The target is an SCP2 domain-containing protein from Pancrustacea.

Target sequence: MLLVSVTILQLKNIESKVFAKIEGFLSEELVEKTRAVYAFDVTGDESGKWYLDLKNGSGACGRGDPPVAADATFSMNSSNFFKMFSGSLKPTTAFMTGKMKLSGDMGKAMKLEKLMGKLKSKL

Starting nanobody, numbered sequentially along its chain: EVQLLESGGGLVQPGGSLRLSCAASGRTFSIYLMAWFRQAPGKERELVSEINIYGELEYADSVKGRFTISRDNSKNTLYLQMNSLKPEDTAVYYCNAMTSYGREVYAYWGQGTLVTVSS

The predicted pose of the binder on its target:
């Protein structure tokens, strides 16, 4: 009982923790380099939609749909979401092996992979 | 729409070399990345190497310095030069391509070619 409860609690906070970290890295410089809006549809115990706006202003992220149309949309479960942002699962590998669904502008989606590499040392 | 056919696998002694080829056929103008994966018995399929449309390369740590990925666009062919082969390199090697059409993104897989490294 206790081990299962701890595992469930760890999964419940993953997306919130990741997006809190991303919020700390938002800047006009990052927006200028990226010029893209991303949507994430994450399933699991804390399922939900999240967005990352690196096209407007100094950037924004949060729960819910983006305020403008997303350039790329990523769908995966919470475990794979964490593995991708922590660096143990490469996003292109996740897509190729069916662990993630991807749609939209592939050039802009590949820019996100590079950004994720910069984040993994901060998790 | 894209068909991938691997060749060049076989039985080789430790320390030997093989060159894998992956011929791509069919029509798509949006291949963003091609890659080699491998799967040993009882293990998950793992990335070996990839090359994207910008020419950027990536290798798994276990093969760095021994394997070289390359692409010949005039022949629509992806290659993997495998040198200094070890028994742990034994696996079925798969070619993969990531493509798009409009906003839809697709992964295409070859049927695989077996590489056996055995003394």
């Amino acid at each position: 009982m206790l081990l299962v409860s701890v595992t469930i609690l760890q999964l419940k906070n993953i997306e919130s923790k990741v997006f809190a970290k991303i919020e700390g890295f938002l800047s006009e410089e990052l927006v200028e380099k990226t010029r893209a809006v991303y949507a994430f549809d994450v399933t699991g115990d804390e399922s939900g939609k999240w967005y990352l706006d690196l096209k407007n202003g100094s950037g924004a992220c949060g729960r819910g749909d983006p305020p403008v149309a997303a350039d790329a949309t990523f769908s995966m479960n919470s475990s794979n979401f964490f593995k991708m942002f922590s660096g143990s699962l490469k996003p292109t590998t996740a897509f190729m092996t069916g662990k993630m669904k991807l749609s939209g502008d592939m050039g802009k989606a590949m820019k996100l992979e590079k950004l994720m590499g910069k984040l993994k040392s901060k998790l | 729409e894209v068909q991938l056919l691997e060749s060049g696998g076989g039985l080789v002694q430790p320390g030997g070399s093989l060159r894998l080829s992956c011929a791509a056929s069919g029509r798509t103008f949006s291949i963003y990345l091609m890659a080699w994966f491998r799967q040993a018995p009882g293990k998950e399929r793992e990335l070996v190497s990839e090359i994207n449309i910008y020419g950027e390369l990536e290798y798994a740590d276990s093969v760095k310095g021994r394997f070289t990925i390359s692409r010949d666009n005039s022949k629509n062919t992806l290659y993997l030069q495998m040198n200094s082969l070890k028994p742990e390199d034994t696996a079925v090697y798969y070619c993969n391509a990531m493509t798009s059409y409009g906003r839809e993104v697709y992964a295409y897989w070859g049927q695989g070619t077996l590489v056996t490294v055995s003394s």

All structures and binding outcomes here are computed predictions, not laboratory measurements.

Does binding get worse or better when the starting nanobody, the first reference, takes Y32R, R103Q, V105L and Y106M?

Prediction: Much worse, most likely. In the reference, binder Y32 rests on target M106 and M110, binder V105 meets target F95, L102 and M106, and binder R103 hydrogen-bonds to the target backbone. The variant has no reliable pose. A charge beside the methionines may be unfavorable, but no single substitution can be blamed.

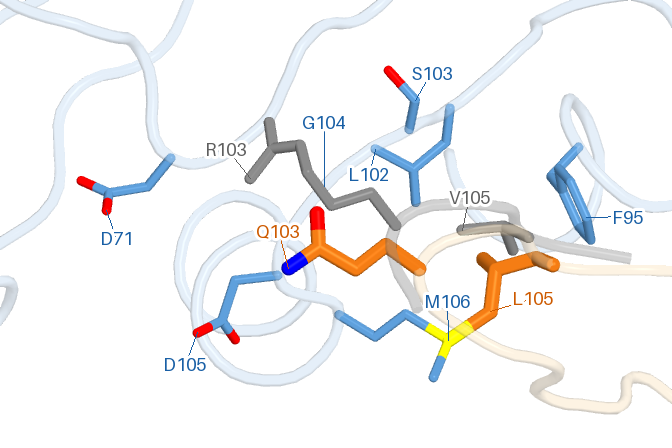
V105L and R103Q near target F95, L102 and G104, with old side chains gray, new ones orange and target residues blue. Here and below, any dashes link polar atoms that lie close in one sampled model; only those that persist from model to model count as bonds in the text.

Would a design with Y32M, L33F, N96Y and S100Q bind better or worse than the reference?

Prediction: Far worse than the reference. Binder L33 and N96 originally sit against target T92 and M96, respectively. Aromatic rings might crowd these spots, though the design cannot be placed dependably enough to tell.

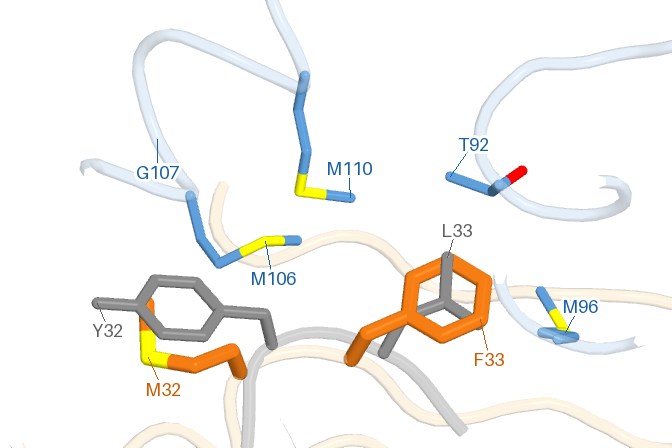
L33F and Y32M beside target T92, M96, M106 and M110.

Do Y32F, L33A, M98S and R103K leave binding unchanged?

Prediction: No, binding drops sharply. Binder M98 lies against target F95, M96 and M106 in the reference. Small, polar serine would cover that hydrophobic patch poorly, and alanine at 33 offers less surface to target T92. Both are inferences, since no trustworthy pose emerges.

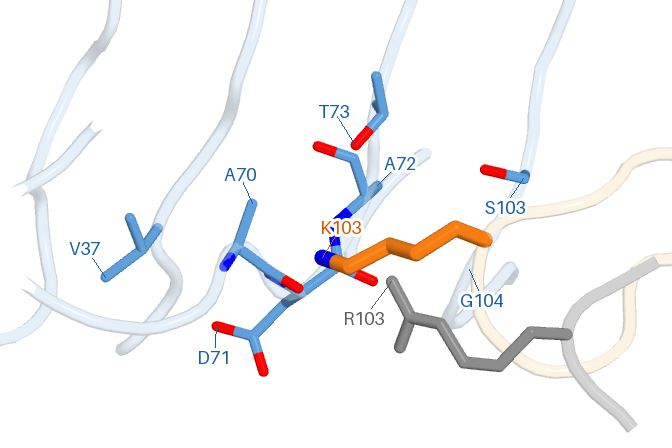
R103K, laid onto the reference pose, near target A70, D71 and G104.

Do Y32M, Y54T, R103L and Y106L compromise binding?

Prediction: Yes, severely. Leucine cannot reproduce the side-chain hydrogen bond from binder R103 to the backbone of target A70, and three aromatic rings disappear too. The variant's placement is uncertain, so the cost of each change is unknown.

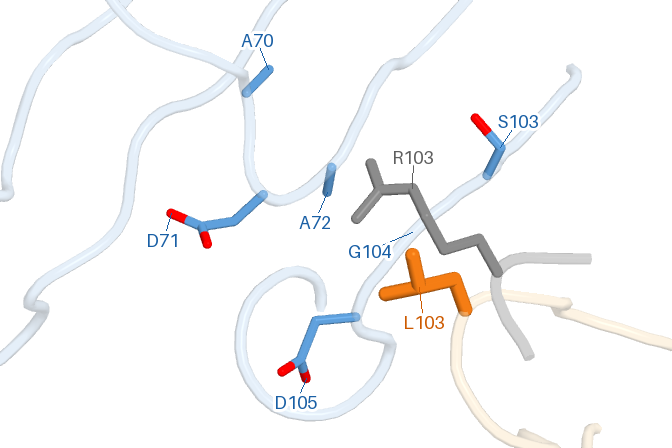
R103L beside target A70, D71 and G104.

Hypothetically, would Y32F, E50Q, S100L and V105I make this nanobody worse at binding or better?

Prediction: Much worse. In the reference, binder E50 forms a salt bridge with target K90 and a hydrogen bond with target T92. Glutamine would ease repulsion from nearby target E113 but forfeit the bridge. That may be a poor trade, although there is no credible pose to check.

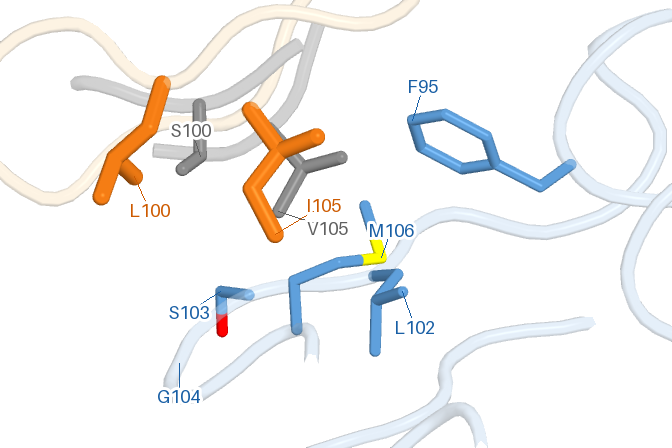
V105I and S100L near target F95, L102 and M106.

Does binding get worse or better with L33N, S100W, V105D and Y106L?

Prediction: Far worse, most likely. Aspartate at binder 105 would bring a charge against target F95, L102 and M106, where shedding its water is probably costly. No convincing complex is found, and the starting nanobody remains the reference.

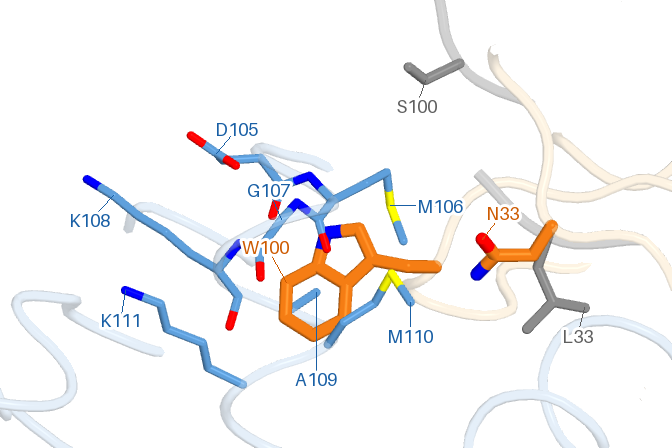
S100W and L33N, laid onto the reference pose, with target M106, G107 and M110.

Would the Y32W variant bind better or worse than the reference?

Prediction: Better than the reference. Tryptophan in CDR1 keeps tyrosine's contacts with target M106 and M110 and also reaches target G107. Its larger ring plausibly covers more of this helix, where glycine leaves room for a close approach. The substitution stands alone, so it earns the credit, and this design becomes the reference.

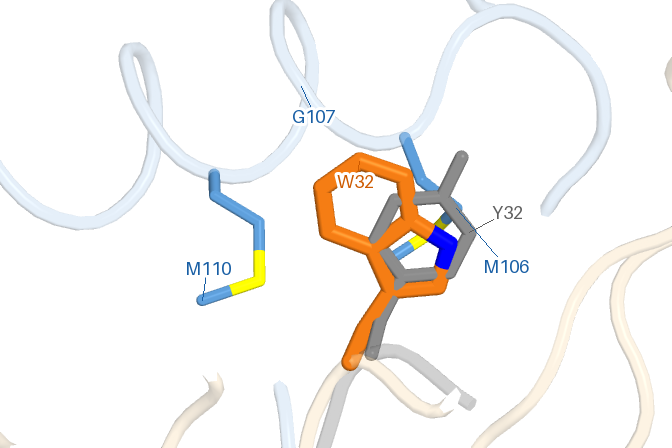
Y32W against target M106, G107 and M110.

Do Y54R, N96F, A97Q and V105T leave binding unchanged?

Prediction: No, binding falls a long way. Binder R54 puts a positive charge near target K114. Binder F96 adds contact with target F95, while binder T105 trades packing against target L102 for a hydrogen bond to its backbone. Elsewhere, binder M98 loses its fit against target T92 and M96, and binder E50 its packing against target K90. Repulsion and disturbed packing may outweigh the additions.

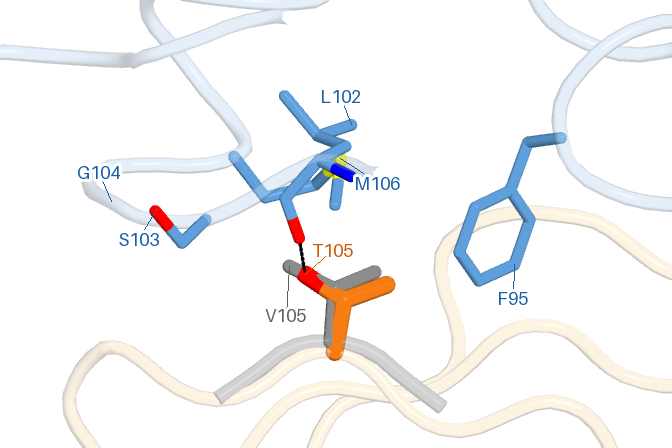
V105T beside target F95, L102 and M106.

Do L33S, E50D, Y54K and M98W compromise binding?

Prediction: Yes, heavily. Binder M98 nestles among target T92, F95, M96 and M106 in the reference, where tryptophan may be too bulky. The shorter aspartate at 50 might also struggle to reach target K90. Without a dependable pose, both explanations are tentative.

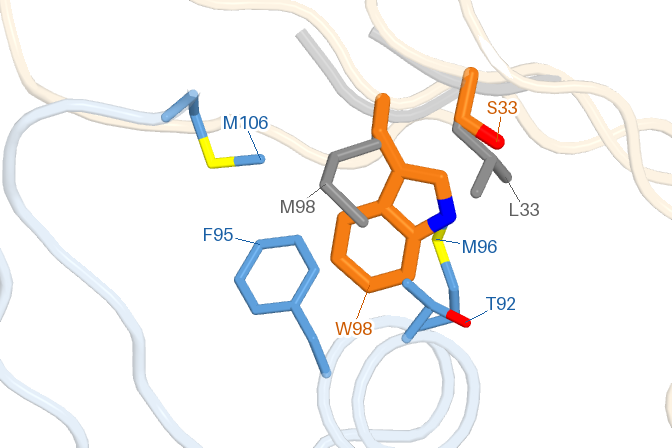
M98W and L33S, laid onto the reference pose, near target T92, F95, M96 and M106.

Would E50Q, S100R, G102I and A107R make the nanobody worse at binding or better?

Prediction: Much worse. Binder A107 lies against target F95, a spot that seems ill suited to a long, charged arginine, and E50Q again removes a charge that pairs with target K90. The new contacts cannot be modelled reliably.

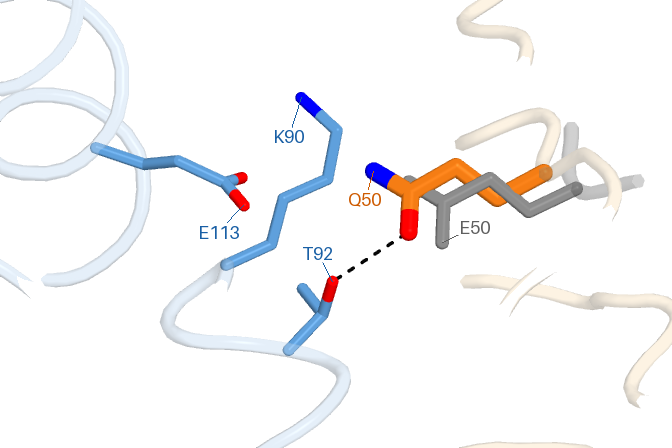
E50Q near target K90, T92 and E113.

Does binding get worse or better with W32Y, E58N, S100G and R103N?

Prediction: Far worse, most likely. Binder Y32 retains only target M106, N58 lacks the salt bridge to target K90, and G100 loses a glancing contact with target M106. Binder N103 keeps the backbone pairing with target G104 but not the hydrogen bonds to target A70 and D71. These losses probably add up.

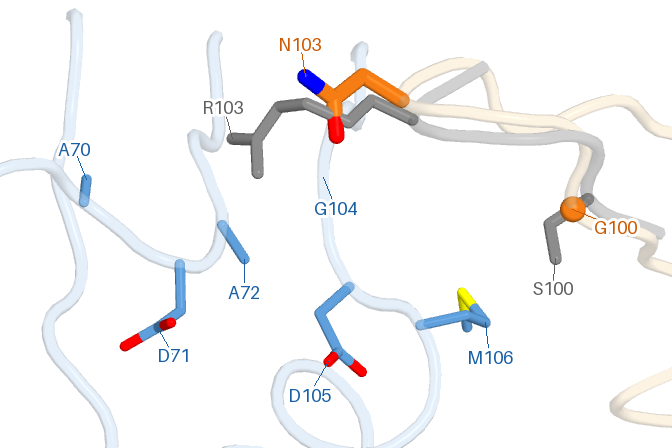
R103N and S100G near target A70, D71, G104 and M106.

Would a design with W32M, Y54D, M98F and S100M bind better or worse than the reference?

Prediction: Far worse than the reference. The binder gives up the ring that covers target M106, G107 and M110, and rigid phenylalanine at 98 may fit poorly beside target F95 and M96. No clear binding pose is available to settle the cause.

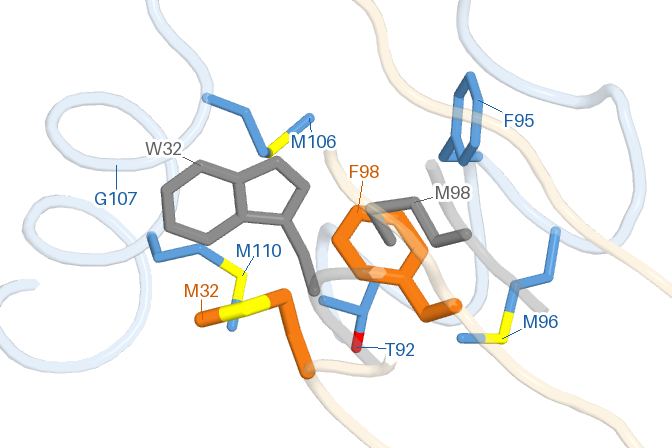
M98F and W32M beside target F95, M96, M106 and M110.

Do L33I, M34L, M98L and E104K leave binding unchanged?

Prediction: No, binding goes up. Binder I33 keeps target T92 and adds target M96, while binder L98 meets the same residues as methionine did. Binder positions 34 and 104 have no lasting target contact before or after. The reshaped aliphatic side chains may fit more snugly, but contacts explain the gain only partly: binder E50 loses its packing against target K90 and hydrogen bond to target T92, and binder A107 loses target F95. All four substitutions pass into the new reference.

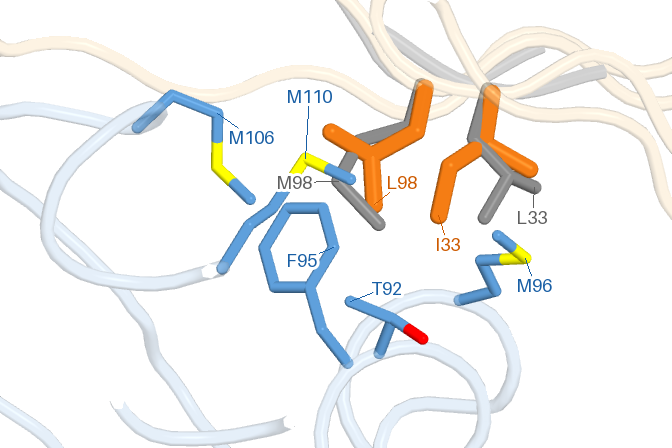
M98L and L33I against target T92, F95, M96 and M106.

Do F29D, W32Y, N96S and G102N compromise binding?

Prediction: They don't; they strengthen it. Binder Y32 keeps target M106 and M110 but gives up G107, and binder D29 and N102 make no persistent contact. Target M96 gains binder A107, loses binder I33 and is only grazed by binder S96. These contacts do not explain the improvement. The design becomes the reference, with all four substitutions.

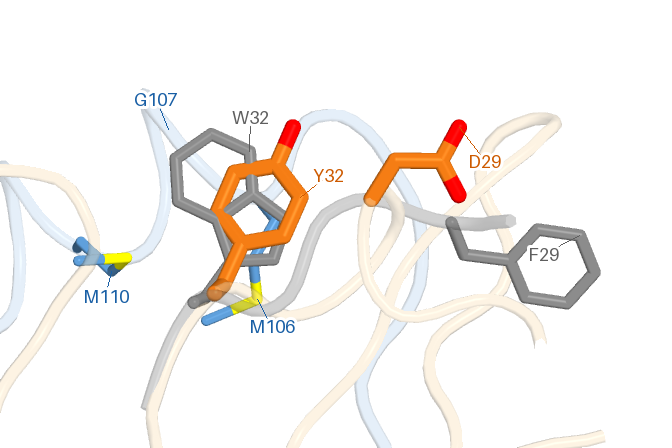
W32Y and F29D, shown with target M106, G107 and M110.

Hypothetically, would L98M make this nanobody worse at binding or better?

Prediction: Much worse. Binder L98 sits among target T92, F95, M96 and M106, and this one substitution leaves no reliable pose. Branched, less flexible leucine may hold the fit better. Earlier references accommodate methionine here, so its cost probably depends on the other substitutions now present. Leucine stays.

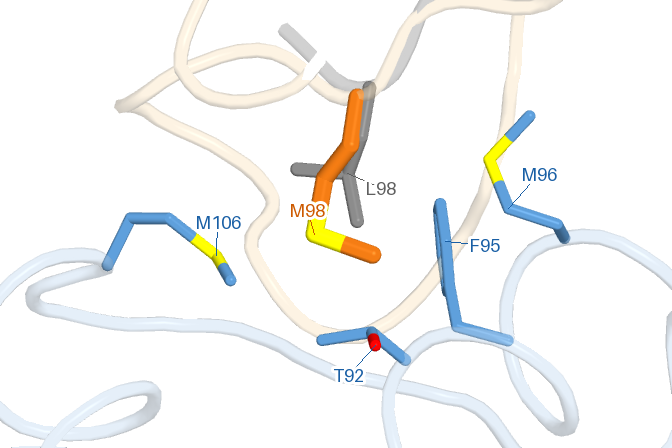
L98M, laid onto the reference pose, among target T92, F95, M96 and M106.

The best design overall carries F29D, L33I, M34L, N96S, M98L, G102N and E104K, and is predicted to bind far better than the starting nanobody.

Its sequence: EVQLLESGGGLVQPGGSLRLSCAASGRTDSIYILAWFRQAPGKERELVSEINIYGELEYADSVKGRFTISRDNSKNTLYLQMNSLKPEDTAVYYCSALTSYNRKVYAYWGQGTLVTVSS

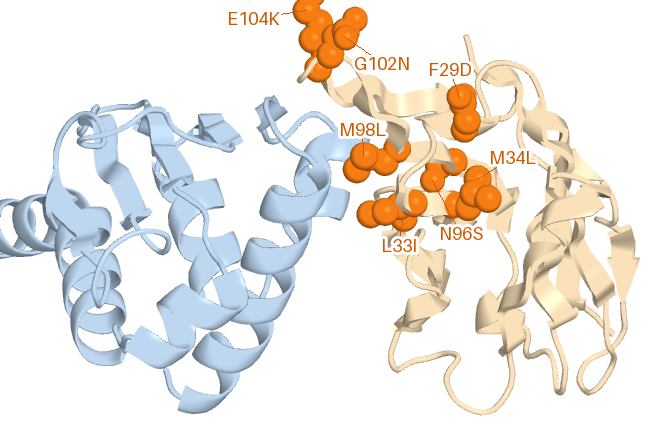
The final complex, with the target pale blue, the binder pale orange and side chains that differ from the start as orange spheres.

The predictions favor close hydrophobic cover of the target surface around F95, M96, M106 and M110. On the binder, leucine at 98 has the clearest support, accompanied by aliphatic I33 and V105, small A107, and framework aromatics F37 and W109. Position 32 suits an aromatic ring: tryptophan beats tyrosine in isolation, although the best design has tyrosine.

Around that patch, the predictions favor acidic binder residues facing target lysines: E50 and E58 with K90, E56 with K114, and E44 with K99. Binder R103 supplies hydrogen bonds to the backbone of target A70, D71 and G104.

They disfavor designs that put charge against the hydrophobic patch, place aromatics at binder 96 or 98, put a positive residue at 54, remove the acids facing target K90, or replace binder R103. Those warnings come from combined substitutions, so each is a caution rather than an isolated effect.